Redesigning a nanobody against a cold-shock protein

The target is a cold-shock protein from an unclassified Hyphomicrobium: MGDLDLFEPGTQIFTGTVRSWSGSFGELVTDSGLAVIFVLQGQPQPQIGERITISARRFRPVYQAGTVTKA

The starting nanobody, numbered sequentially along its chain: EVQLLESGGGLVQAGDSLRLSCAASGRTFILYAMGWFRQAPGKEREFVAAISFLGSVTYYADSVKGRFTISRDNAKNTVYLQMNSLKPEDTAIYYCAASTEYHRDTNDRPEAYQYWGQGTQVTVSS

A model of the two together, with the target as the first chain:
Amino acid sequence: MGDLDLFEPGTQIFTGTVRSWSGSFGELVTDSGLAVIFVLQGQPQPQIGERITISARRFRPVYQAGTVTKA
Amino acid sequence: EVQLLESGGGLVQAGDSLRLSCAASGRTFILYAMGWFRQAPGKEREFVAAISFLGSVTYYADSVKGRFTISRDNAKNTVYLQMNSLKPEDTAIYYCAASTEYHRDTNDRPEAYQYWGQGTQVTVSS
């Protein structure tokens, strides 16, 4: 069950363009073509098309954003 | 775990259209990027199309681009493959696949996908 671990240690950094929202779930795509599904934890919701950097941990199996900054 | 079940295959004539469905159960569907692959007798499994978690990014094999469309309905836990202008070369068993990752450089590789359906046969006669 390694592909759906409930907890992954450490913080990962993603920089990419926000492509869509479904409720509190967002999808961004990095310059290398990685799609990242993430959820905000109180941060203002970035606009679709905005380039952002998130610092995030993987829980259940989305990424929870710790910080969101304009890139 | 997620279980995948393809449906909608059949025998059609060249030029016809066909829509495949892949129903997902067991785990939350938005957690998976989805792909379609196909395998003709005597050939390796070939990538057809992939779609990201929320559907904002899609990718197609060159041989199907412009004729096939991948889509997903996350409320129904279902991914679709709309196949238009079918050719005899499209004859294959079509497999639905799921991955916890979506990356443009690897989403066309079977090894990127952890879960697979049993397949549905599509036969296109001339």

All structures and binding effects described here are model predictions, not experimental findings.

Round 1. For the F53P and S56A variant, binding probably deteriorates sharply relative to the starting design, our first reference. Both positions lie in CDR2 and normally hydrogen-bond to target E27, with F53 also resting against target A35 and I37. Proline has no backbone NH and alanine no hydroxyl, so the pair may undermine that polar network. No reliable complex emerges to confirm this, and neither substitution is kept.

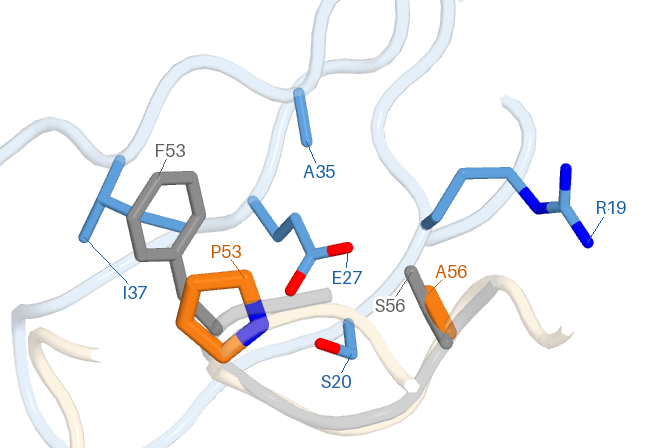
S56A and F53P beside target R19, S20, E27, A35 and I37, with old side chains gray, new ones orange and target residues blue. Here and below, any dashes link polar atoms that lie close in one sampled model; some don't hold up in repeat predictions, and the text doesn't count them.

Round 2. If S52T, V57A, R104H and Y115M are applied, predicted binding goes down steeply. In the reference, S52 hydrogen-bonds to target E27, V57 grazes E27 and V29, R104 pairs backbones with target G33, and Y115 hydrogen-bonds to target D3. Threonine's extra methyl might crowd the E27 site, but with four changes and no dependable pose, we cannot assign blame.

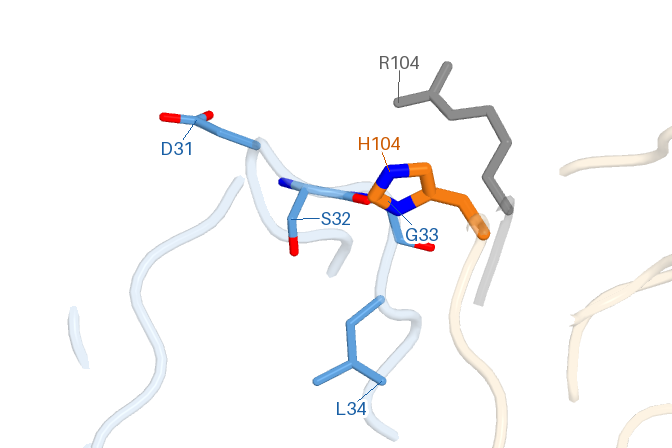
R104H, laid onto the earlier design's pose, near target D31, S32, G33 and L34.

Round 3. Binding after R27F, L54F, Y102V and R104Q is predicted to be much weaker. Binder R27 only brushes the target's N-terminus, and Y102 and R104 hydrogen-bond through their backbones. L54, however, fits against target S20, W21, S22, G26, E27 and I37. A rigid ring could be awkward in such close quarters, although the model cannot place this variant with confidence.

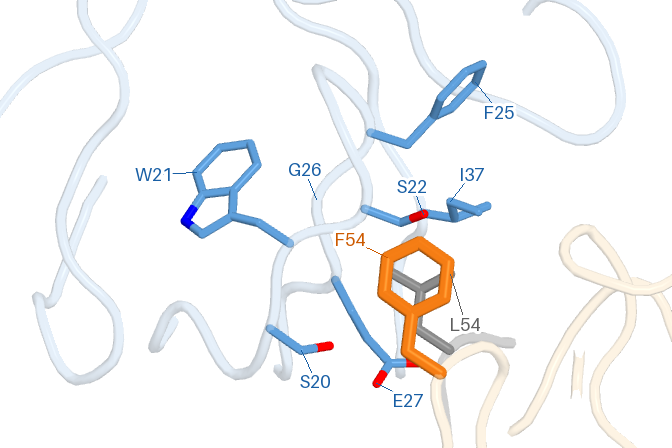
L54F among target S20, W21, S22, F25, G26, E27 and I37.

Round 4. With V57L, Y102F and R104Q, modelled binding is essentially unaffected, so the reference stays. The longer L57 settles against target V29, while the bond from Y115 to target D3 disappears. In CDR3, F102 and Q104 retain their backbone hydrogen bonds to target A35 and G33. Such bonds can survive a side-chain swap, provided the loop holds its shape.

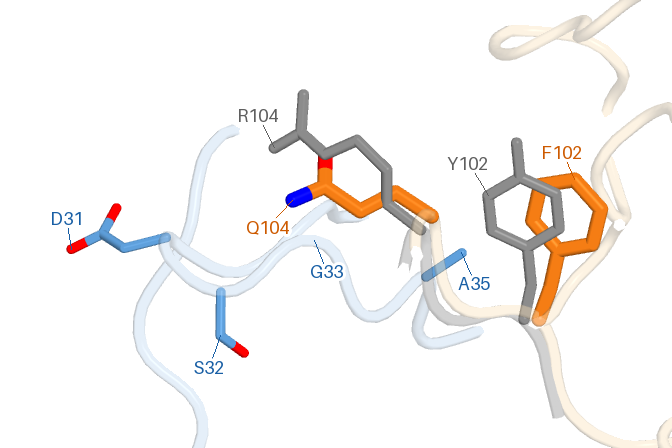
Y102F and R104Q alongside target D31, S32, G33 and A35.

Round 5. For the T28S and V57A variant, binding probably persists about unchanged, and neither is adopted. CDR1 position 28 has no lasting target contact before or after, and A57, like the valine, only skims the surface. The Y115 bond to target D3 vanishes again without evident cost, suggesting that it contributes little.

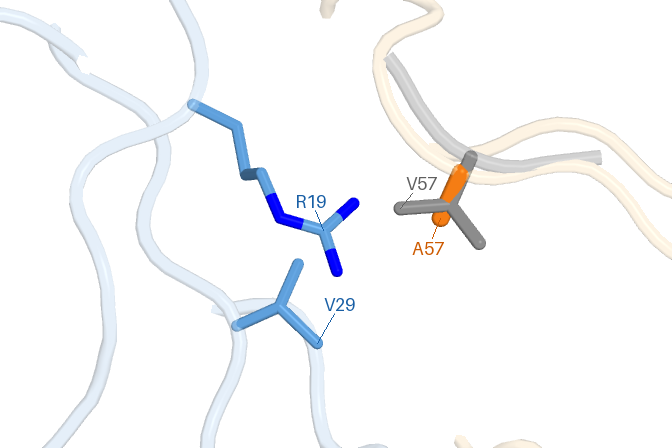
V57A near target R19 and V29.

Round 6. If I30N, L54F and Y102F are applied, binding is expected to go down. I30 lies against the hydrophobic target residues F25 and I37, whereas polar N30 makes only glancing contacts. F54 keeps the backbone bond to target E27 and reaches F25, but gives up W21 and I37. Since F102 retains its contacts and is tolerated in round 4, lost packing at positions 30 and 54 is the likelier cause.

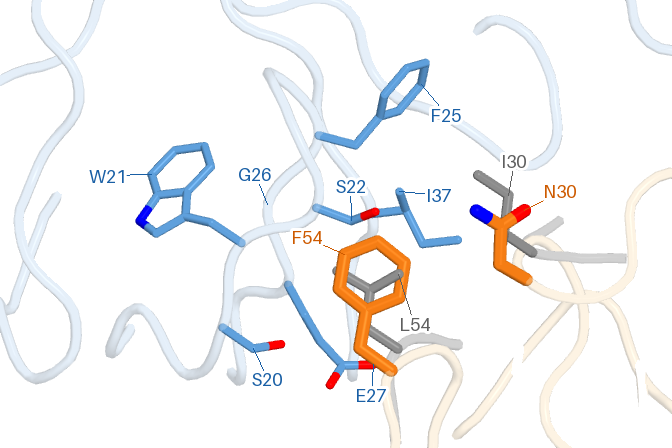
L54F and I30N with target S20, W21, S22, F25, G26, E27 and I37.

Round 7. Binding after L31F, F53P and L54H is computed to be weaker. F31 spreads from target P61 onto F25, I37 and V62, and H54 adds a hydrogen bond to target S20. However, P53 loses both the backbone bond to target E27 and the contact with A35. Binder I30 also loses its packing, and H103 its bond to target S32. New contacts evidently need not make up for those surrendered.

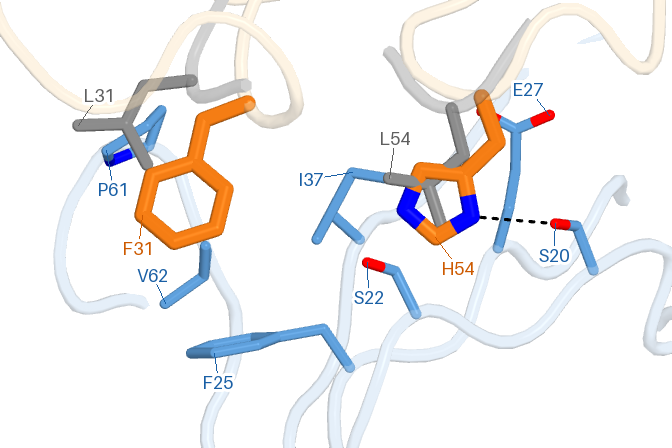
L54H and L31F with target S20, S22, F25, E27, I37, P61 and V62.

Round 8. With V57P, Y102W, R104D and Y115F, predicted binding suffers badly, and no trustworthy pose is found. Proline could distort CDR2 beside the residues holding target E27. Alternatively, a bulkier ring at 102 or a reversed charge at 104 could upset CDR3's backbone pairing with target A35 and G33. These possibilities cannot be separated.

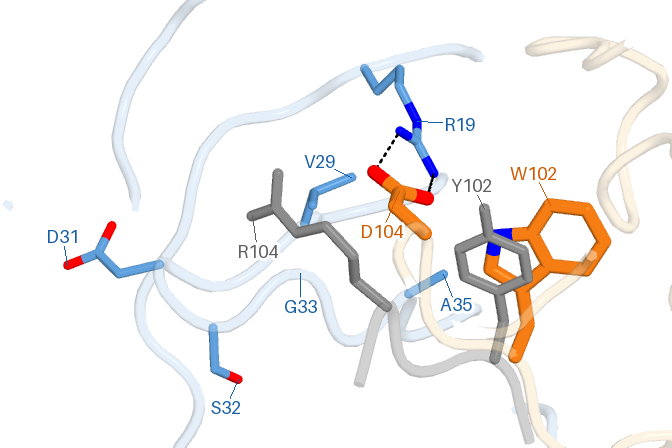
Y102W and R104D with target R19, V29, D31, S32, G33 and A35.

Round 9. For the L31V, Y102F and P110E variant, binding probably improves, and it becomes the reference. V31 keeps the contact with target P61 and adds V62, a suitable setting for a small hydrophobic side chain. F102 holds target A35 as tyrosine did, E110 has no persistent target contact, and the Y115 bond drops out. These modest shifts do not clearly explain the gain.

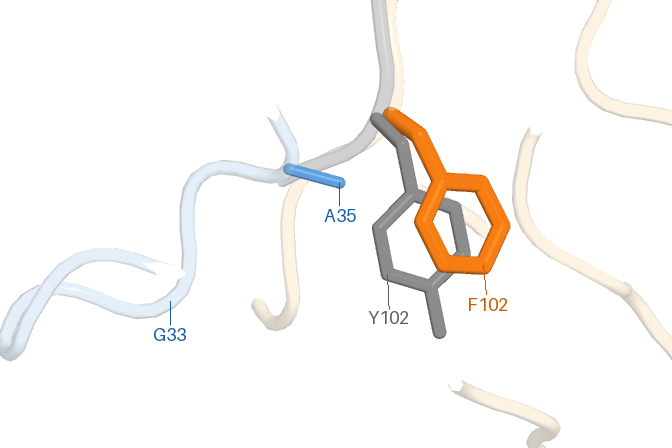
Y102F beside target G33 and A35.

Round 10. If T100S and E101D are applied to this new reference, predicted binding goes up, and both are carried forward. In CDR3, T100 touches target P61 and E101 has no regular partner. Afterwards, S100 lies against target R60 and P61 and makes a backbone hydrogen bond to R58, while D101 forms a salt bridge with R58. Binder I30 loses its contact with target F25. Since the charge is unchanged, the benefit probably comes from geometry, with smaller side chains fitting the arginines better.

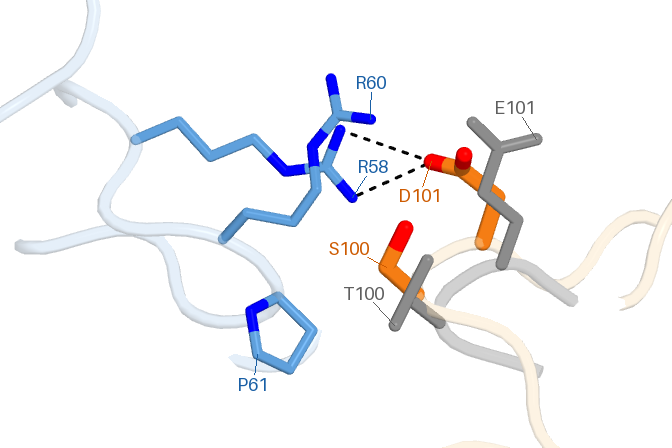
T100S and E101D next to target R58, R60 and P61.

Round 11. Binding after H103W and R104E is expected to be far weaker. In the reference, both positions hydrogen-bond to the backbone of target S32, and both bonds now disappear. W103 still touches target L34 but leaves G33. Binder S100 also lets go of target R58 and R60, and S56 loses a bond to R19. Although I30 regains its packing, the disturbance appears to spread well beyond the substituted pair.

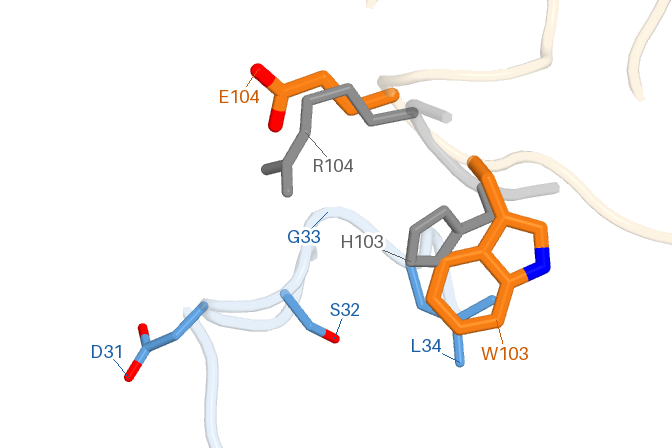
H103W and R104E near target D31, S32, G33 and L34.

Round 12. With I30V and L54I, modelled binding suffers heavily, leaving no convincing complex. I30 has no stable target contact in this reference, so suspicion falls on position 54. Isoleucine matches leucine in size but branches closer to the backbone, which may spoil the fit against target S20, W21 and S22. Even a conservative substitution can matter at a snug site.

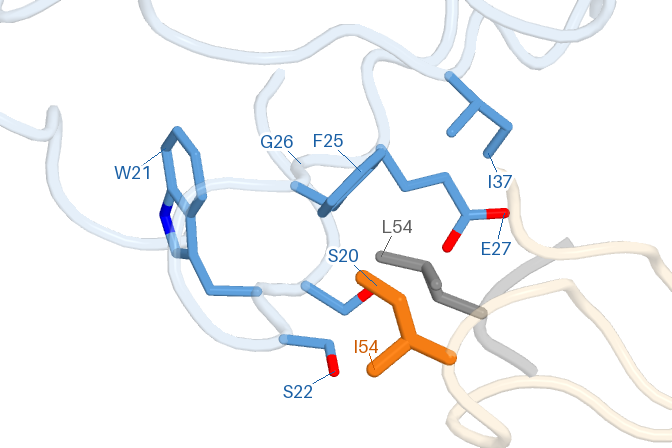
L54I among target S20, W21, S22, F25, G26, E27 and I37.

Round 13. For the I30T, F53L and L54N variant, binding probably deteriorates severely. F53 and L54 normally share target I37, and both bond to E27 through their backbones. Removing the aromatic ring and making its neighbor polar plausibly weakens this hydrophobic center, though the variant's placement is too uncertain to tell.

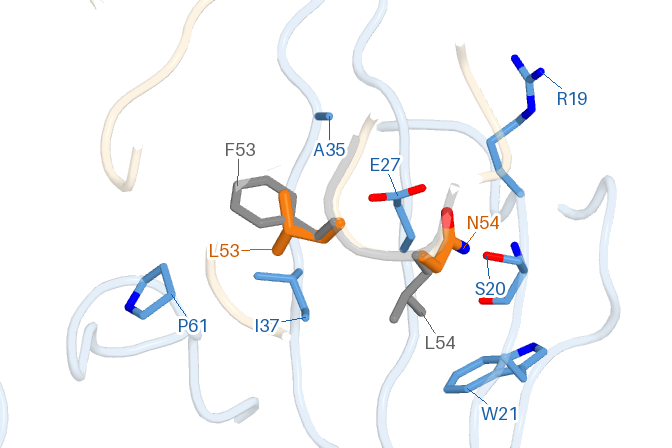
L54N and F53L, laid onto the earlier design's pose, with target R19, S20, W21, E27, A35, I37 and P61.

Round 14. If H103D and R104Q are applied, predicted binding stays roughly flat, and the reference stands. D103 keeps target L34 but loses histidine's bond to S32 and its contact with G33. Q104 reproduces arginine's contacts, including the hydrogen bonds to target S32 and G33. Comparison with round 11 suggests that one bond to S32 may suffice, and that position 104 needs no positive charge.

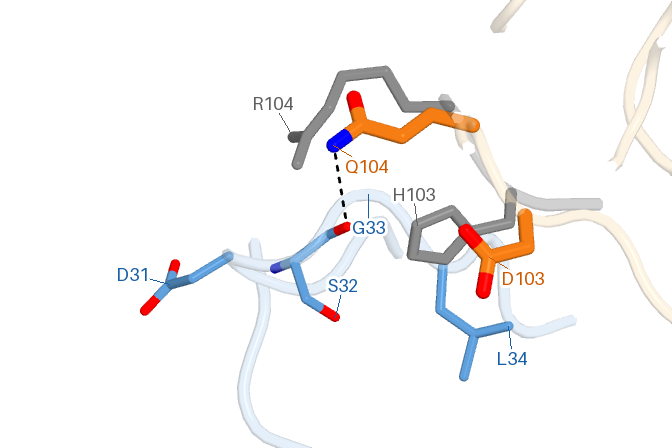
R104Q and H103D near target D31, S32, G33 and L34.

Round 15. Binding after L54P, S100G and H103L is computed to be much weaker, with no well-defined pose. Proline cannot donate L54's backbone hydrogen bond to target E27. Glycine may loosen the loop beside target R58, and leucine lacks histidine's polar ring for bonding to target S32. Any of the three could contribute.

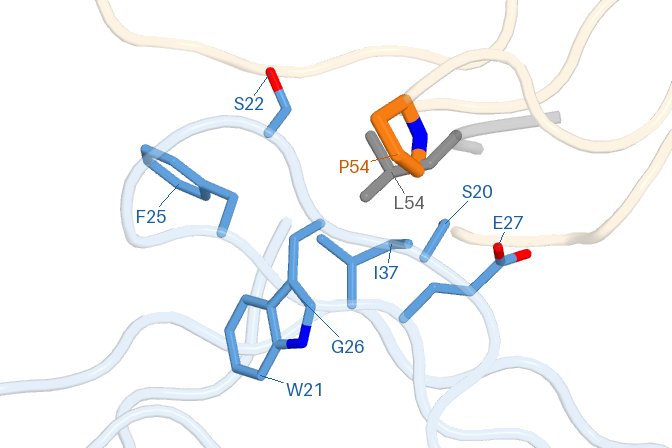
L54P among target S20, W21, S22, F25, G26, E27 and I37.

Round 16. With V57L, R104Q, T106S and Q114D, predicted binding improves, and all four enter the reference. L57 turns a marginal contact into hydrophobic packing against target V29, and Q104 preserves the bonds to target S32 and G33. Neither S106 nor D114 contacts the target consistently. Because V57L and R104Q also appear in the neutral round 4, the gain may depend on the changed background or on indirect effects of the other two.

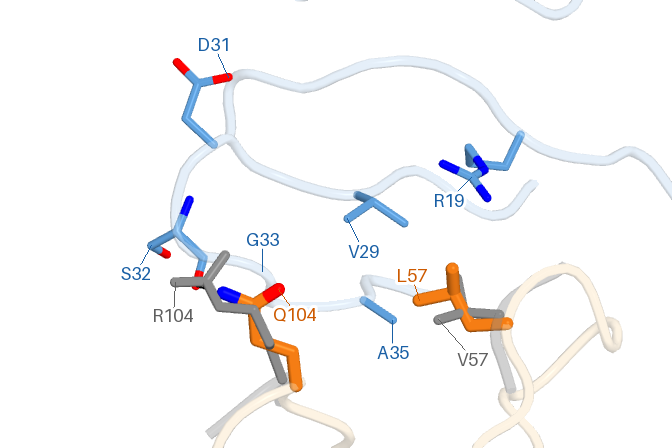
R104Q and V57L with target R19, V29, D31, S32, G33 and A35.

Round 17. For the Y32R, F53I and Q104A variant, binding probably deteriorates greatly, and the model settles on no credible arrangement. Binder Y32 normally rests on target P61, so an arginine there might be repelled by neighboring R60. I53 removes the ring covering target A35 and I37, and A104 has no polar side chain to offer target S32.

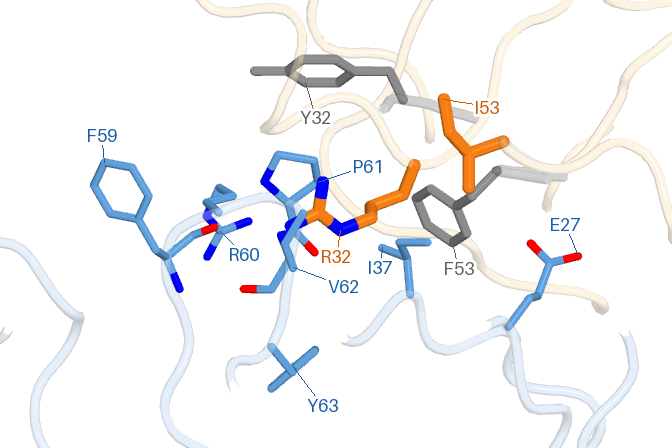
F53I and Y32R, laid onto the earlier design's pose, with target E27, I37, F59, R60, P61, V62 and Y63.

Round 18. If H103L and Q104L are applied, predicted binding goes down sharply. The leucines still touch target L34 and G33, but both bonds to S32 and the backbone pairing with G33 are gone. Packing shifts elsewhere too, with binder Y32 leaving target P61 and S100 leaving R60. This stretch of target backbone seems to need hydrogen bonds that hydrophobic contact cannot replace.

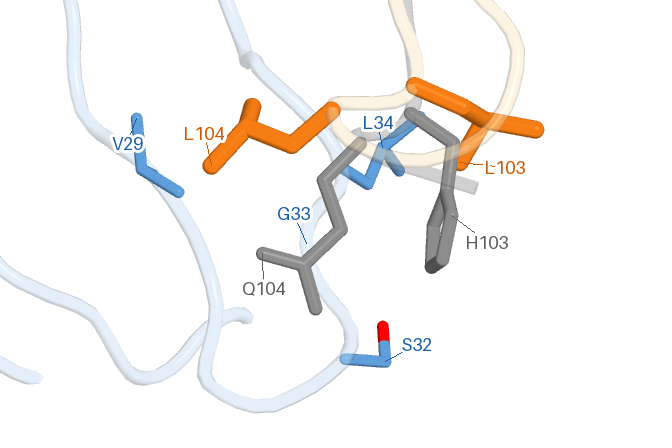
Q104L and H103L near target V29, S32, G33 and L34.

The best design is therefore that of round 16, combining L31V, V57L, T100S, E101D, Y102F, R104Q, T106S, P110E and Q114D. It has a confidently modelled interface and is predicted to bind far better than the start.

Its sequence is: EVQLLESGGGLVQAGDSLRLSCAASGRTFIVYAMGWFRQAPGKEREFVAAISFLGSLTYYADSVKGRFTISRDNAKNTVYLQMNSLKPEDTAIYYCAASSDFHQDSNDREEAYDYWGQGTQVTVSS

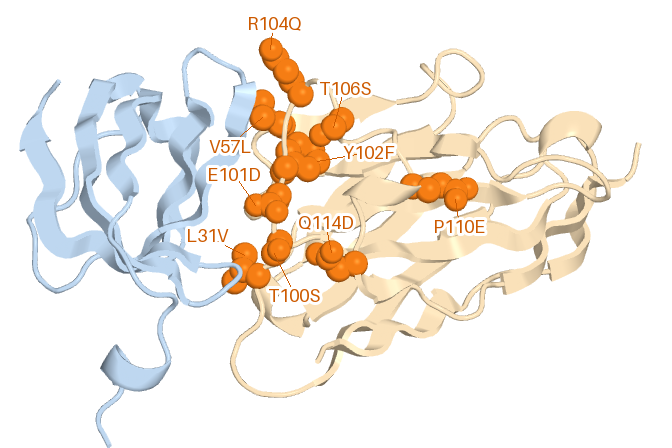
The final complex, with the target pale blue, the binder pale orange and side chains that differ from the start as orange spheres.

What does this target want from a binder? The predictions favor a CDR2 that surrounds target E27 with hydrogen bonds, from S52, S56 and the backbones of F53 and L54. They favor the ring of F53 over target A35 and I37, and leucine's shape at 54 against the strand from S20 to S22. Every variant altering 53 or 54 fares worse, although none changes either alone. Around this center, binder V31, Y32 and L57 supply hydrophobic contact with target I37, P61 and V29, respectively.

In CDR3, the predictions favor a small serine at 100 with aspartate at 101, which in the final design forms salt bridges to target R58 and R60. Phenylalanine or tyrosine at 102 suits backbone pairing with target A35. Positions 103 and 104 do best with polar residues that keep hydrogen bonds to target S32 and G33: histidine at 103, and glutamine or arginine at 104. The predictions argue against prolines in CDR2, reshaping positions 53 and 54, large hydrophobic residues at 103, and acidic or nonpolar residues at 104.